# Shaping an antibody interface against ribosomal protein bL21

The target is bL21, a protein of the large subunit of the bacterial ribosome.

Target sequence: MLAVIATGGKQYLVKNGEVLKIEKLEVVAGDKVNFDKVLLMADDDGSNAKVGTPYLDGVKVEANVVRQGKNRTLRVEKFKRKVRYHKVHGQRQRFTEVKFA

Its site combines strands and loops. The strands present hydrophobic side chains (Leu2, Val4, Leu13 and Leu40) together with Lys10, Gln11 and Tyr12, while a loop supplies Thr53, Pro54 and Tyr55. The binder is an antibody Fv.

Starting design: VH: EVQLQESGPSLVKPSQTLSLTCSVTGDLVKSYDWSWIRKFPGNKLEYMGYIDYKGSTNYHPSLKSRISITRDTSKNQYYLQLNSVTTEDTATYYCASNPFDVWGAGTTVTVSS VL: DIVLTQSPATLSVTPGDSVSLSCRASQSVQKMIHWYQQKSHESPRLLIKYSFIRNSGIPSRFSGSGSGTDFTLSINSVETEDFGMYFCQQAYEQPATFGGGTKLEIK

Here is the predicted structure of the unmutated complex.
Amino acid sequence: MLAVIATGGKQYLVKNGEVLKIEKLEVVAGDKVNFDKVLLMADDDGSNAKVGTPYLDGVKVEANVVRQGKNRTLRVEKFKRKVRYHKVHGQRQRFTEVKFA
Amino acid sequence: EVQLQESGPSLVKPSQTLSLTCSVTGDLVKSYDWSWIRKFPGNKLEYMGYIDYKGSTNYHPSLKSRISITRDTSKNQYYLQLNSVTTEDTATYYCASNPFDVWGAGTTVTVSS
Amino acid sequence: DIVLTQSPATLSVTPGDSVSLSCRASQSVQKMIHWYQQKSHESPRLLIKYSFIRNSGIPSRFSGSGSGTDFTLSINSVETEDFGMYFCQQAYEQPATFGGGTKLEIK
């Protein structure tokens, strides 16, 4: 089963058993989360697709929270021939890692 | 079957407001997210923004200061207003469902003195 | 904004040829690429959604693939009705953005 979900201003194609980093949610490891903004459901090969307009009514995609984390945006100062083009970057992007049921 | 049709002026003078209507048939405006997309001379497509099924809007940042998308669920229509147009706004304007599965036929708008 | 680069800009072929059109994203968009066809004097037509899912009513000679930054639209045995412009579009994050297009023309 494939699904397309919308969360945190992004969209993700997901499948059963997949582990994926998504935009941070306010949850803790071990929690279950349900995504109710589901744009598409299909078989694993993409066949028999059911498309929402914009979302499929009554459809939820369940996942388990694996962990919270931060992406490492590494701009090491010693990579210095590019330092002059190195701009002050915002904070490291936080993520929630989930496993889809 | 959902069908979309744009209507509005084909000629607008610089500094004026471009106003377009998208008429929706075959389903309800309140049931979908709806977009405006334009194609410039030279075949460049630009997403302009959408109005979602709850009536909330999202606009391309480059247009945010002068664009407005609204809807009228009783007339089953949604609208584009683009303020302070210049000749660079000359394009074919499309209304479309979101995601862009259903498109209107398009209406060409020329901005010229 | 996510920039999509399509190549080649023009592809000249004979009906019956098989072709591949490229779309590259400036950052990963996972599989959130849609493909559109636009013939002269027509509105765009959605062909492929989410990299590889054929839209309803689209002939099986159209297929898509790719993930991350590199995506391909394939047309097996091009027919005369297939000539026109092809655009990719990312749906990963707002604002939605389109590629510059590939013109498929008769040789």

Binder residues are marked HC (heavy chain) or LC (light chain) and numbered sequentially along each chain; unmarked residues belong to the target. At the start, the LC covers the strands and the HC meets the loop. Each variant is made from the baseline, the best design so far, and compared with it. All structures and binding outcomes here are computational predictions, not assay results.

## HC D33G

Relative to the baseline, HC D33G is predicted to give an equivalent binder. HC Asp33, in CDR-H1, only grazes Pro54, and glycine makes no steady contact. The aspartate appears to contribute little, and the baseline stays.

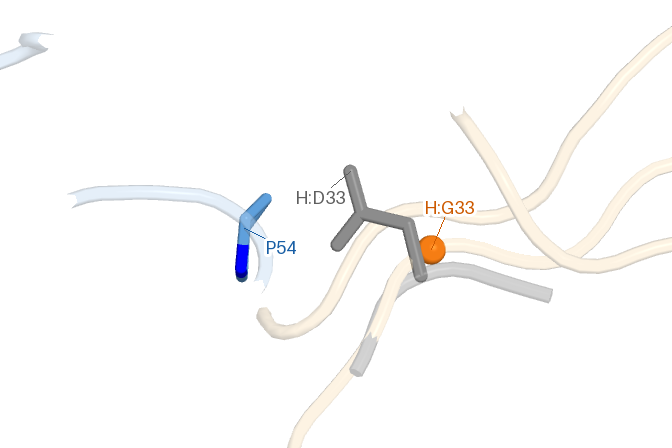
HC D33G beside Pro54, with the old side chain gray, the new one orange and target residues blue. Each close-up shows one of several predicted models, with close polar atoms joined by dashes; the discussion ignores those that don't recur across predictions.

## HC Y32F

The HC Y32F variant, modelled with the target, is seemingly a much weaker binder. HC Tyr32 rests against Thr53, but with phenylalanine no reliable complex emerges. Only a hydroxyl is removed, and the packing contact alone does not explain so large a loss.

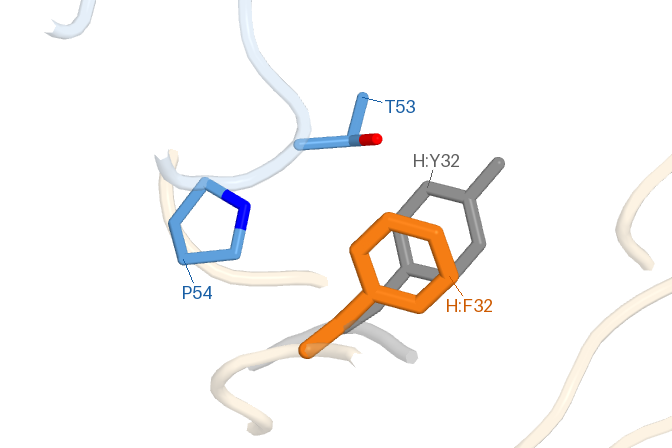
HC Y32F with Thr53 and Pro54.

## HC D33N

HC D33N is predicted to make the binder more potent at binding the target. Where aspartate brushes Pro54, asparagine packs against it. A neutral amide of similar size probably settles more easily than a carboxylate beside the nonpolar proline ring. This variant becomes the baseline.

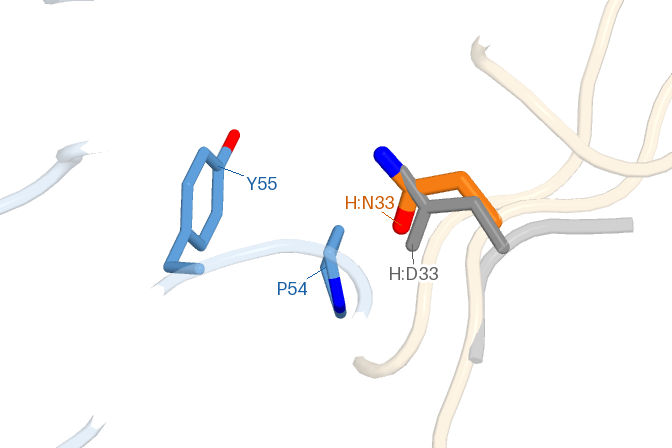
HC D33N with Pro54 and Tyr55.

## HC Y53V

No effect on affinity is expected from HC Y53V. HC Tyr53, in CDR-H2, lies against Pro54 and Tyr55, whereas valine scarcely reaches Pro54. The lost packing apparently adds little, and with nothing gained the tyrosine stays.

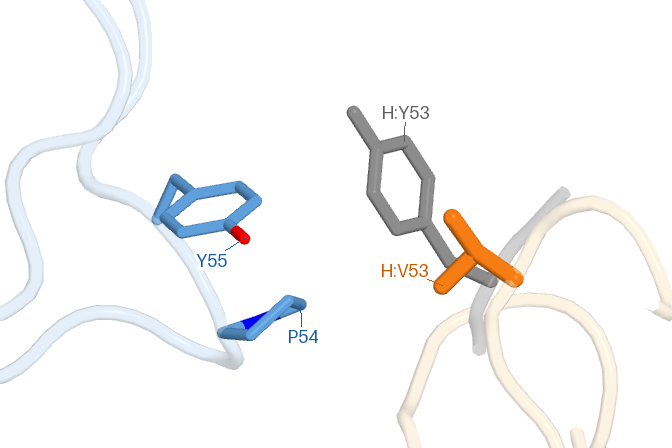
HC Y53V with Pro54 and Tyr55.

## LC A91Q

The LC A91Q variant is dropped, as it is predicted to bind the target worse. LC Ala91, in CDR-L3, makes only glancing contact with Gln11, and glutamine does no more. The longer side chain may need room without offering an interaction in return.

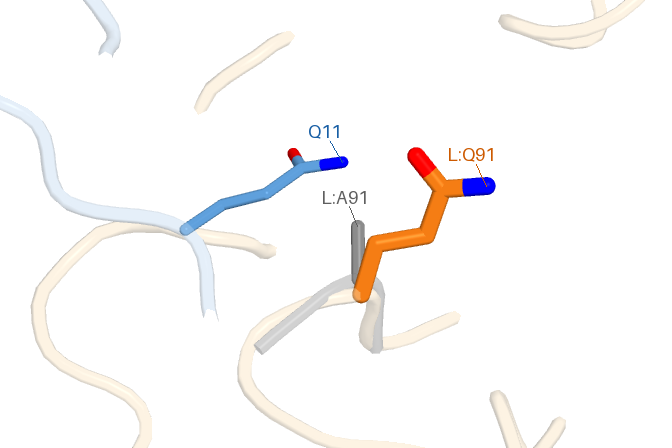
LC A91Q with Gln11.

## LC A91S

In the model, LC A91S renders the binder stickier toward the target. Serine turns alanine's marginal contact into a hydrogen bond with Gln11. Its hydroxyl seems to supply a polar partner at the right distance with little added bulk. The replacement joins HC D33N in the baseline.

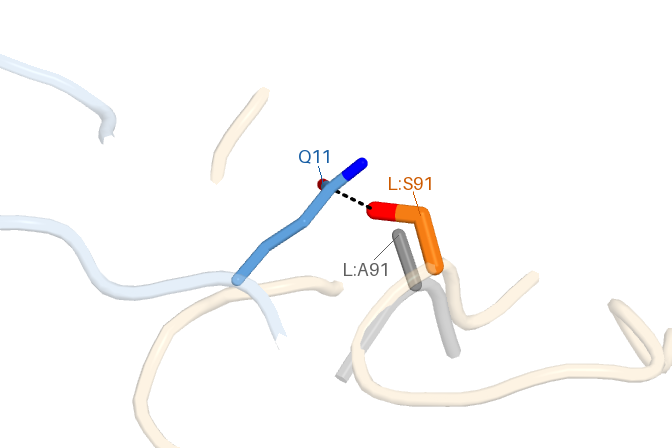
LC A91S with Gln11.

## LC Y92D

Relative to the baseline, LC Y92D is predicted to give a far poorer binder. LC Tyr92 packs against Lys10 and forms a backbone-to-backbone hydrogen bond with Gln11; with aspartate, the model finds no dependable binding mode. A negative charge near the lysine apparently cannot substitute for the ring.

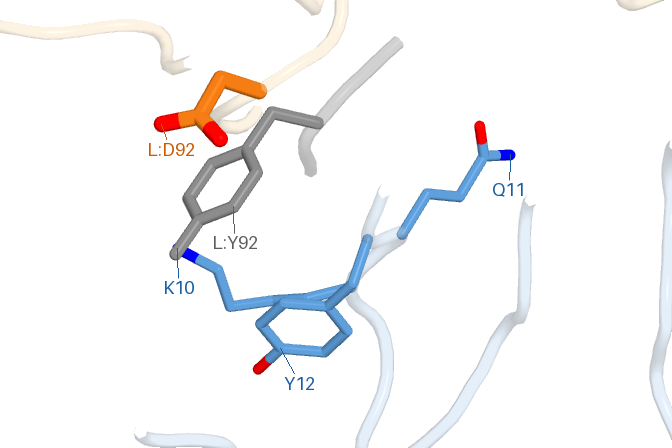
LC Y92D with Lys10, Gln11 and Tyr12.

## LC I53T

The modelled LC I53T variant appears to be a much weaker binder. LC Ile53, in CDR-L2, sits against Leu40 and Gly46, and threonine leaves the complex uncertain. Both side chains are β-branched, so the likely cause is the smaller, more polar surface offered to the leucine.

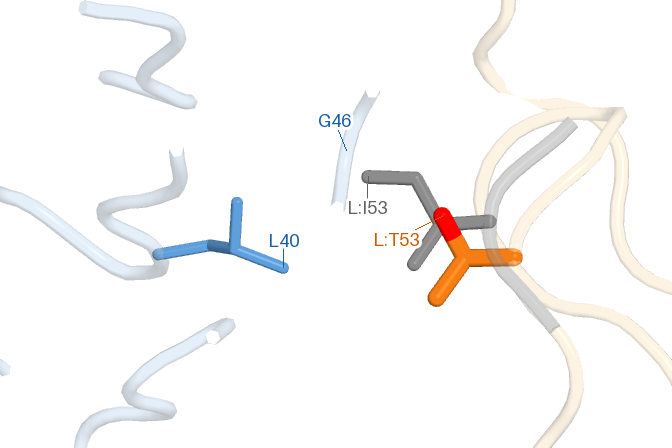
LC I53T with Leu40 and Gly46.

## LC Y50W

LC Y50W is expected to leave the binder far less potent at binding. LC Tyr50, also in CDR-L2, covers Val4 and Leu40, but the tryptophan variant has no convincing placement on the target. The larger indole may not fit this patch, although the lost hydroxyl could also matter.

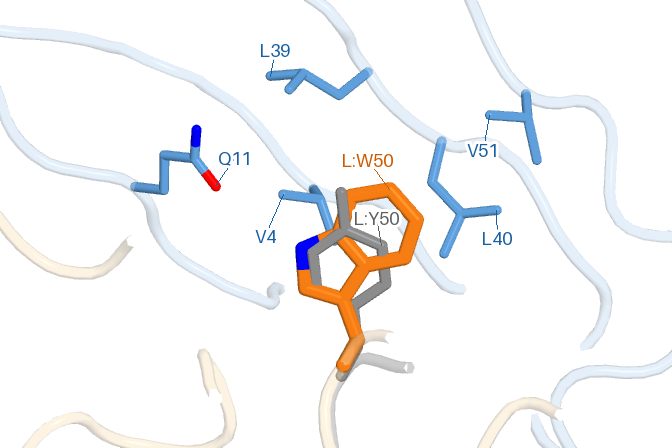
LC Y50W with Val4, Gln11, Leu39, Leu40 and Val51.

## LC Q30N

The predicted effect of LC Q30N on affinity is negligible. LC Gln30, in CDR-L1, packs against Tyr12 and Leu13 and hydrogen-bonds to the Leu13 backbone. The shorter asparagine gives up only the Leu13 packing, which suggests that either amide can do the useful work. The baseline keeps glutamine.

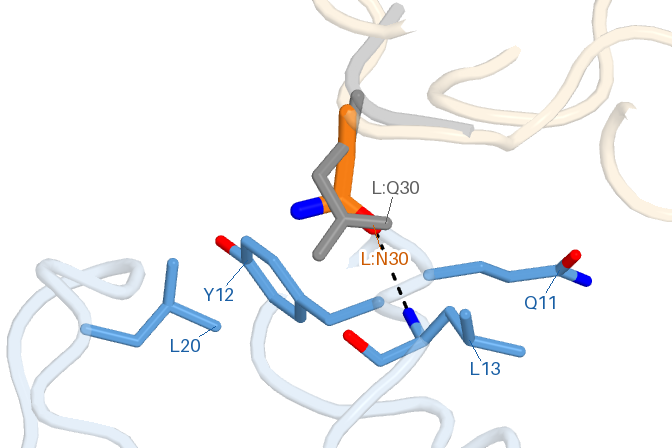
LC Q30N with Gln11, Tyr12, Leu13 and Leu20.

## LC Y92L

The LC Y92L variant is set aside, with much worse predicted binding. Tyrosine's contacts with Lys10 and Gln11 give way to an unreliable complex. As with aspartate, the backbone could in principle still form its hydrogen bond, so the side chain seems to matter, and hydrophobicity alone is not enough.

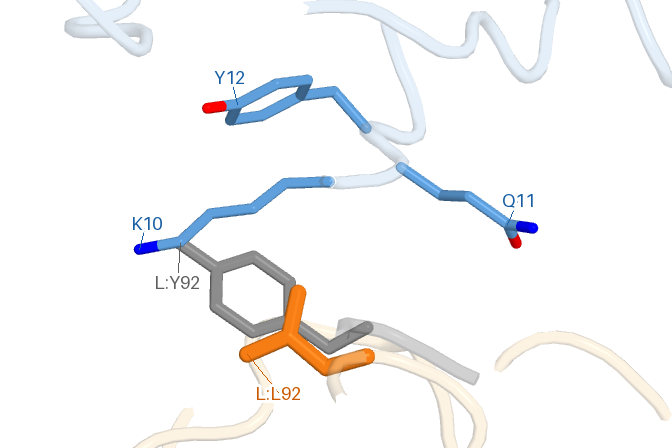
LC Y92L with Lys10, Gln11 and Tyr12.

## HC Y32L

HC Y32L makes the binder less sticky in the model. Leucine packs against Thr53, as tyrosine does, yet falls short. Both leucine and phenylalanine lack the hydroxyl, hinting at a role for it, but the contacts show neither that role nor why leucine loses less.

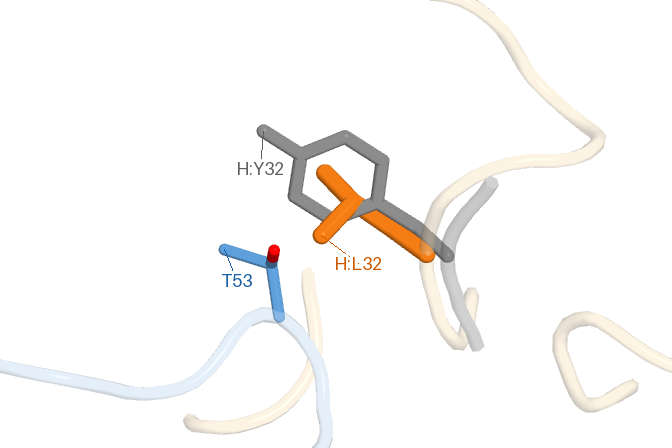
HC Y32L with Thr53.

## LC S91Y

Compared with the baseline, LC S91Y yields a far poorer predicted binder. LC Ser91 hydrogen-bonds to Gln11, while tyrosine prevents a trustworthy model of the complex. Its hydroxyl lies much farther from the backbone, beyond a bulky ring. Together with the glutamine result, this suggests that space here is tight.

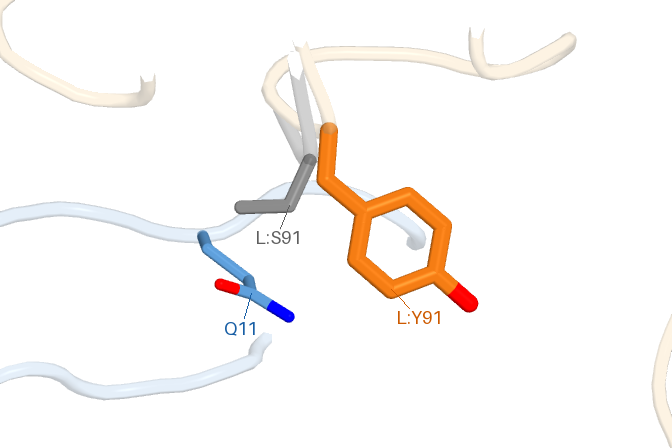
LC S91Y with Gln11.

## LC E93L

Modelled with the target, the LC E93L variant seems a much weaker binder. LC Glu93, in CDR-L3, forms a salt bridge with Lys10. Leucine still packs against the lysine but cannot pair with its charge, which is probably the important part of this contact.

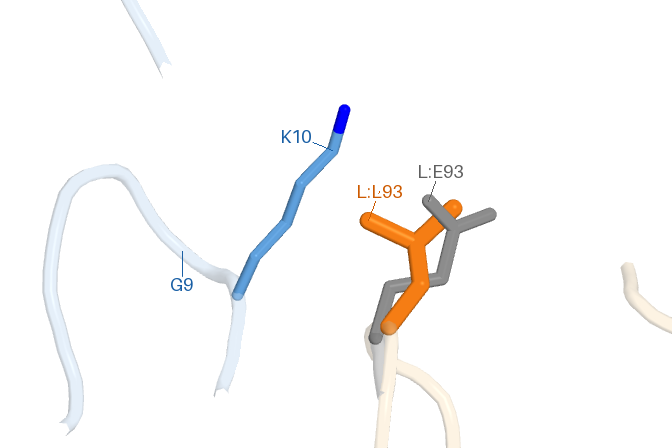
LC E93L with Gly9 and Lys10.

## HC N33W

HC N33W is predicted to render the binder less potent at binding. HC Asn33 packs against Pro54, and tryptophan extends the contact to Tyr55. The added contact does not account for the decline; the indole's bulk may carry a cost that outweighs it.

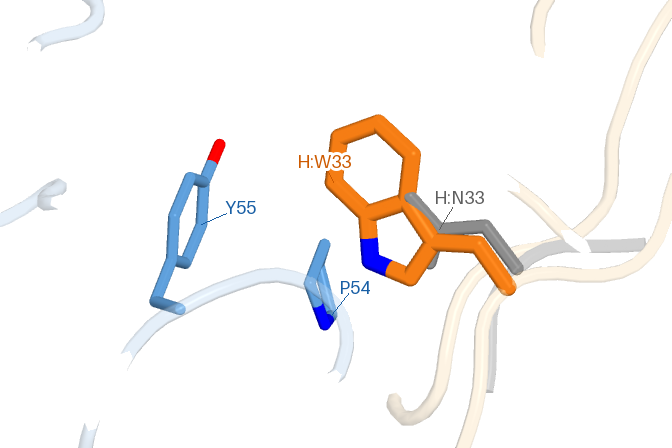
HC N33W with Pro54 and Tyr55.

## LC F52Y

The expected effect of LC F52Y on affinity is strongly detrimental. LC Phe52, in CDR-L2, lies on Leu2 and Leu13. Tyrosine leaves both, instead packing against Gly46 and hydrogen-bonding to its backbone.

The change spreads across the interface. LC Gln94 gains a backbone-to-backbone hydrogen bond with Gly9, but packing is lost between LC Gln30 and Tyr12, LC Ile53 and Gly46, and LC Tyr92 and Lys10. The hydroxyl is probably ill suited to the leucine patch and favors a shifted arrangement whose new bonds do not repay the losses.

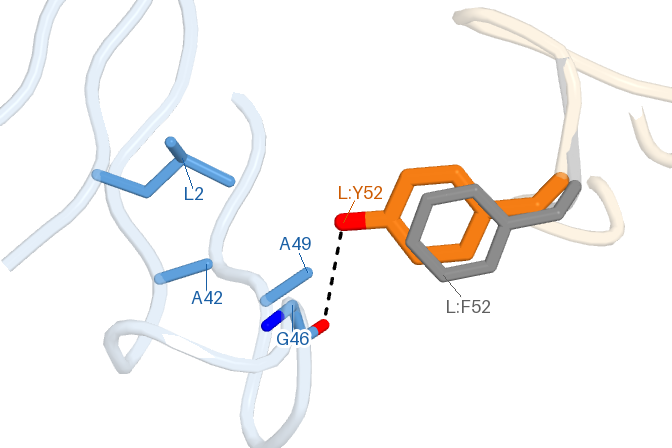
LC F52Y with Leu2, Ala42, Gly46 and Ala49, the old binder laid onto the new pose.

## LC M32I

The LC M32I variant is kept, as it is predicted to bind the target better. At this CDR-L1 position, methionine and isoleucine both pack against Gln11, Tyr12 and Leu13, so the partners do not explain the gain. The less flexible isoleucine may fit more snugly or lose less freedom on binding. This variant is now the baseline.

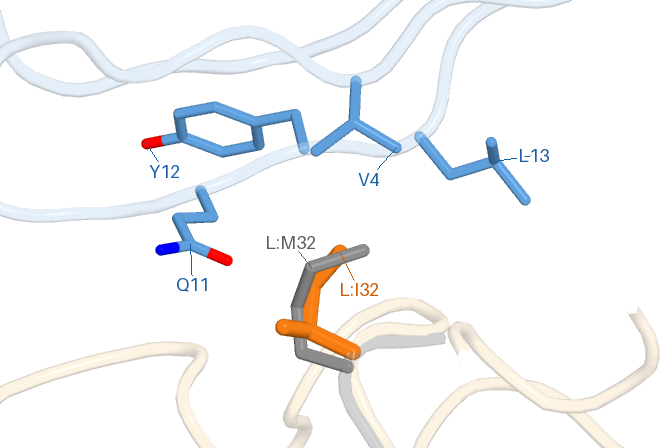
LC M32I with Val4, Gln11, Tyr12 and Leu13.

## LC Y92N

LC Y92N leaves the modelled binder less sticky toward the target. In this baseline, LC Tyr92 packs against both Lys10 and Tyr12. Asparagine preserves the backbone-to-backbone bond with Gln11 and adds a hydrogen bond to that residue's backbone, but the packing disappears, as does the bond from LC Ser91 to Gln11. The new polar contact seemingly cannot make up for these losses, and tyrosine stays.

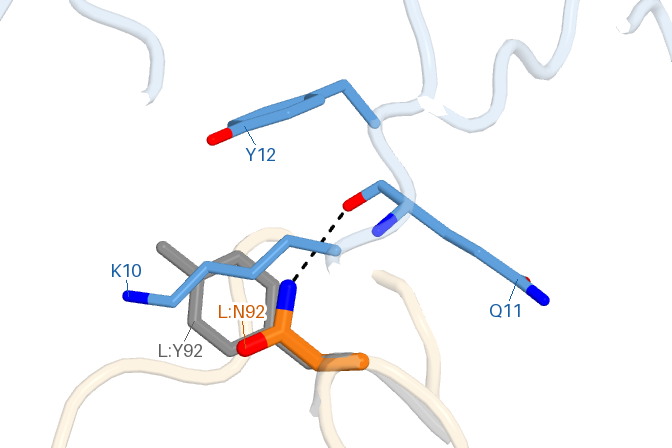
LC Y92N with Lys10, Gln11 and Tyr12.

## The resulting design

The best design carries HC D33N and LC M32I/A91S. It is predicted to bind far better than the starting design, and its interface is modelled with confidence.

Final design: VH: EVQLQESGPSLVKPSQTLSLTCSVTGDLVKSYNWSWIRKFPGNKLEYMGYIDYKGSTNYHPSLKSRISITRDTSKNQYYLQLNSVTTEDTATYYCASNPFDVWGAGTTVTVSS VL: DIVLTQSPATLSVTPGDSVSLSCRASQSVQKIIHWYQQKSHESPRLLIKYSFIRNSGIPSRFSGSGSGTDFTLSINSVETEDFGMYFCQQSYEQPATFGGGTKLEIK

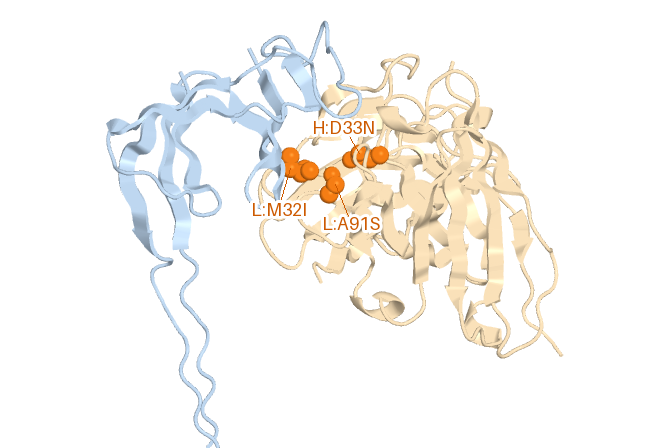
The whole final complex, with the target pale blue, the binder pale orange and the side chains that differ from the start as orange spheres.

## What the target wants

Along Lys10 to Leu13, the predictions favor a mix of packing and closely placed polar groups. LC Glu93 supplies a negative charge for Lys10, and LC Ser91 a small hydroxyl for Gln11. LC Tyr92 provides a ring that aspartate, leucine and asparagine cannot match. LC position 32 prefers isoleucine to methionine, while LC position 30 accepts either amide to bond with the Leu13 backbone.

On the hydrophobic patch, they favor LC Tyr50 against Val4 and Leu40, LC Phe52 against Leu2 and Leu13, and LC Ile53 against Leu40. At the target's loop, they favor HC Tyr32 beside Thr53 and a modest, neutral HC Asn33 beside Pro54. HC position 53 is more forgiving, accepting valine as well as tyrosine.

The changes to avoid are added bulk at LC positions 50 and 91 or HC position 33, hydroxyls at LC positions 52 and 53, and loss of the charge at LC position 93 or the tyrosines at HC position 32 and LC position 92. In these predictions, an extra contact is no guarantee of tighter binding, and the gains come from small replacements that leave the surrounding interactions in place.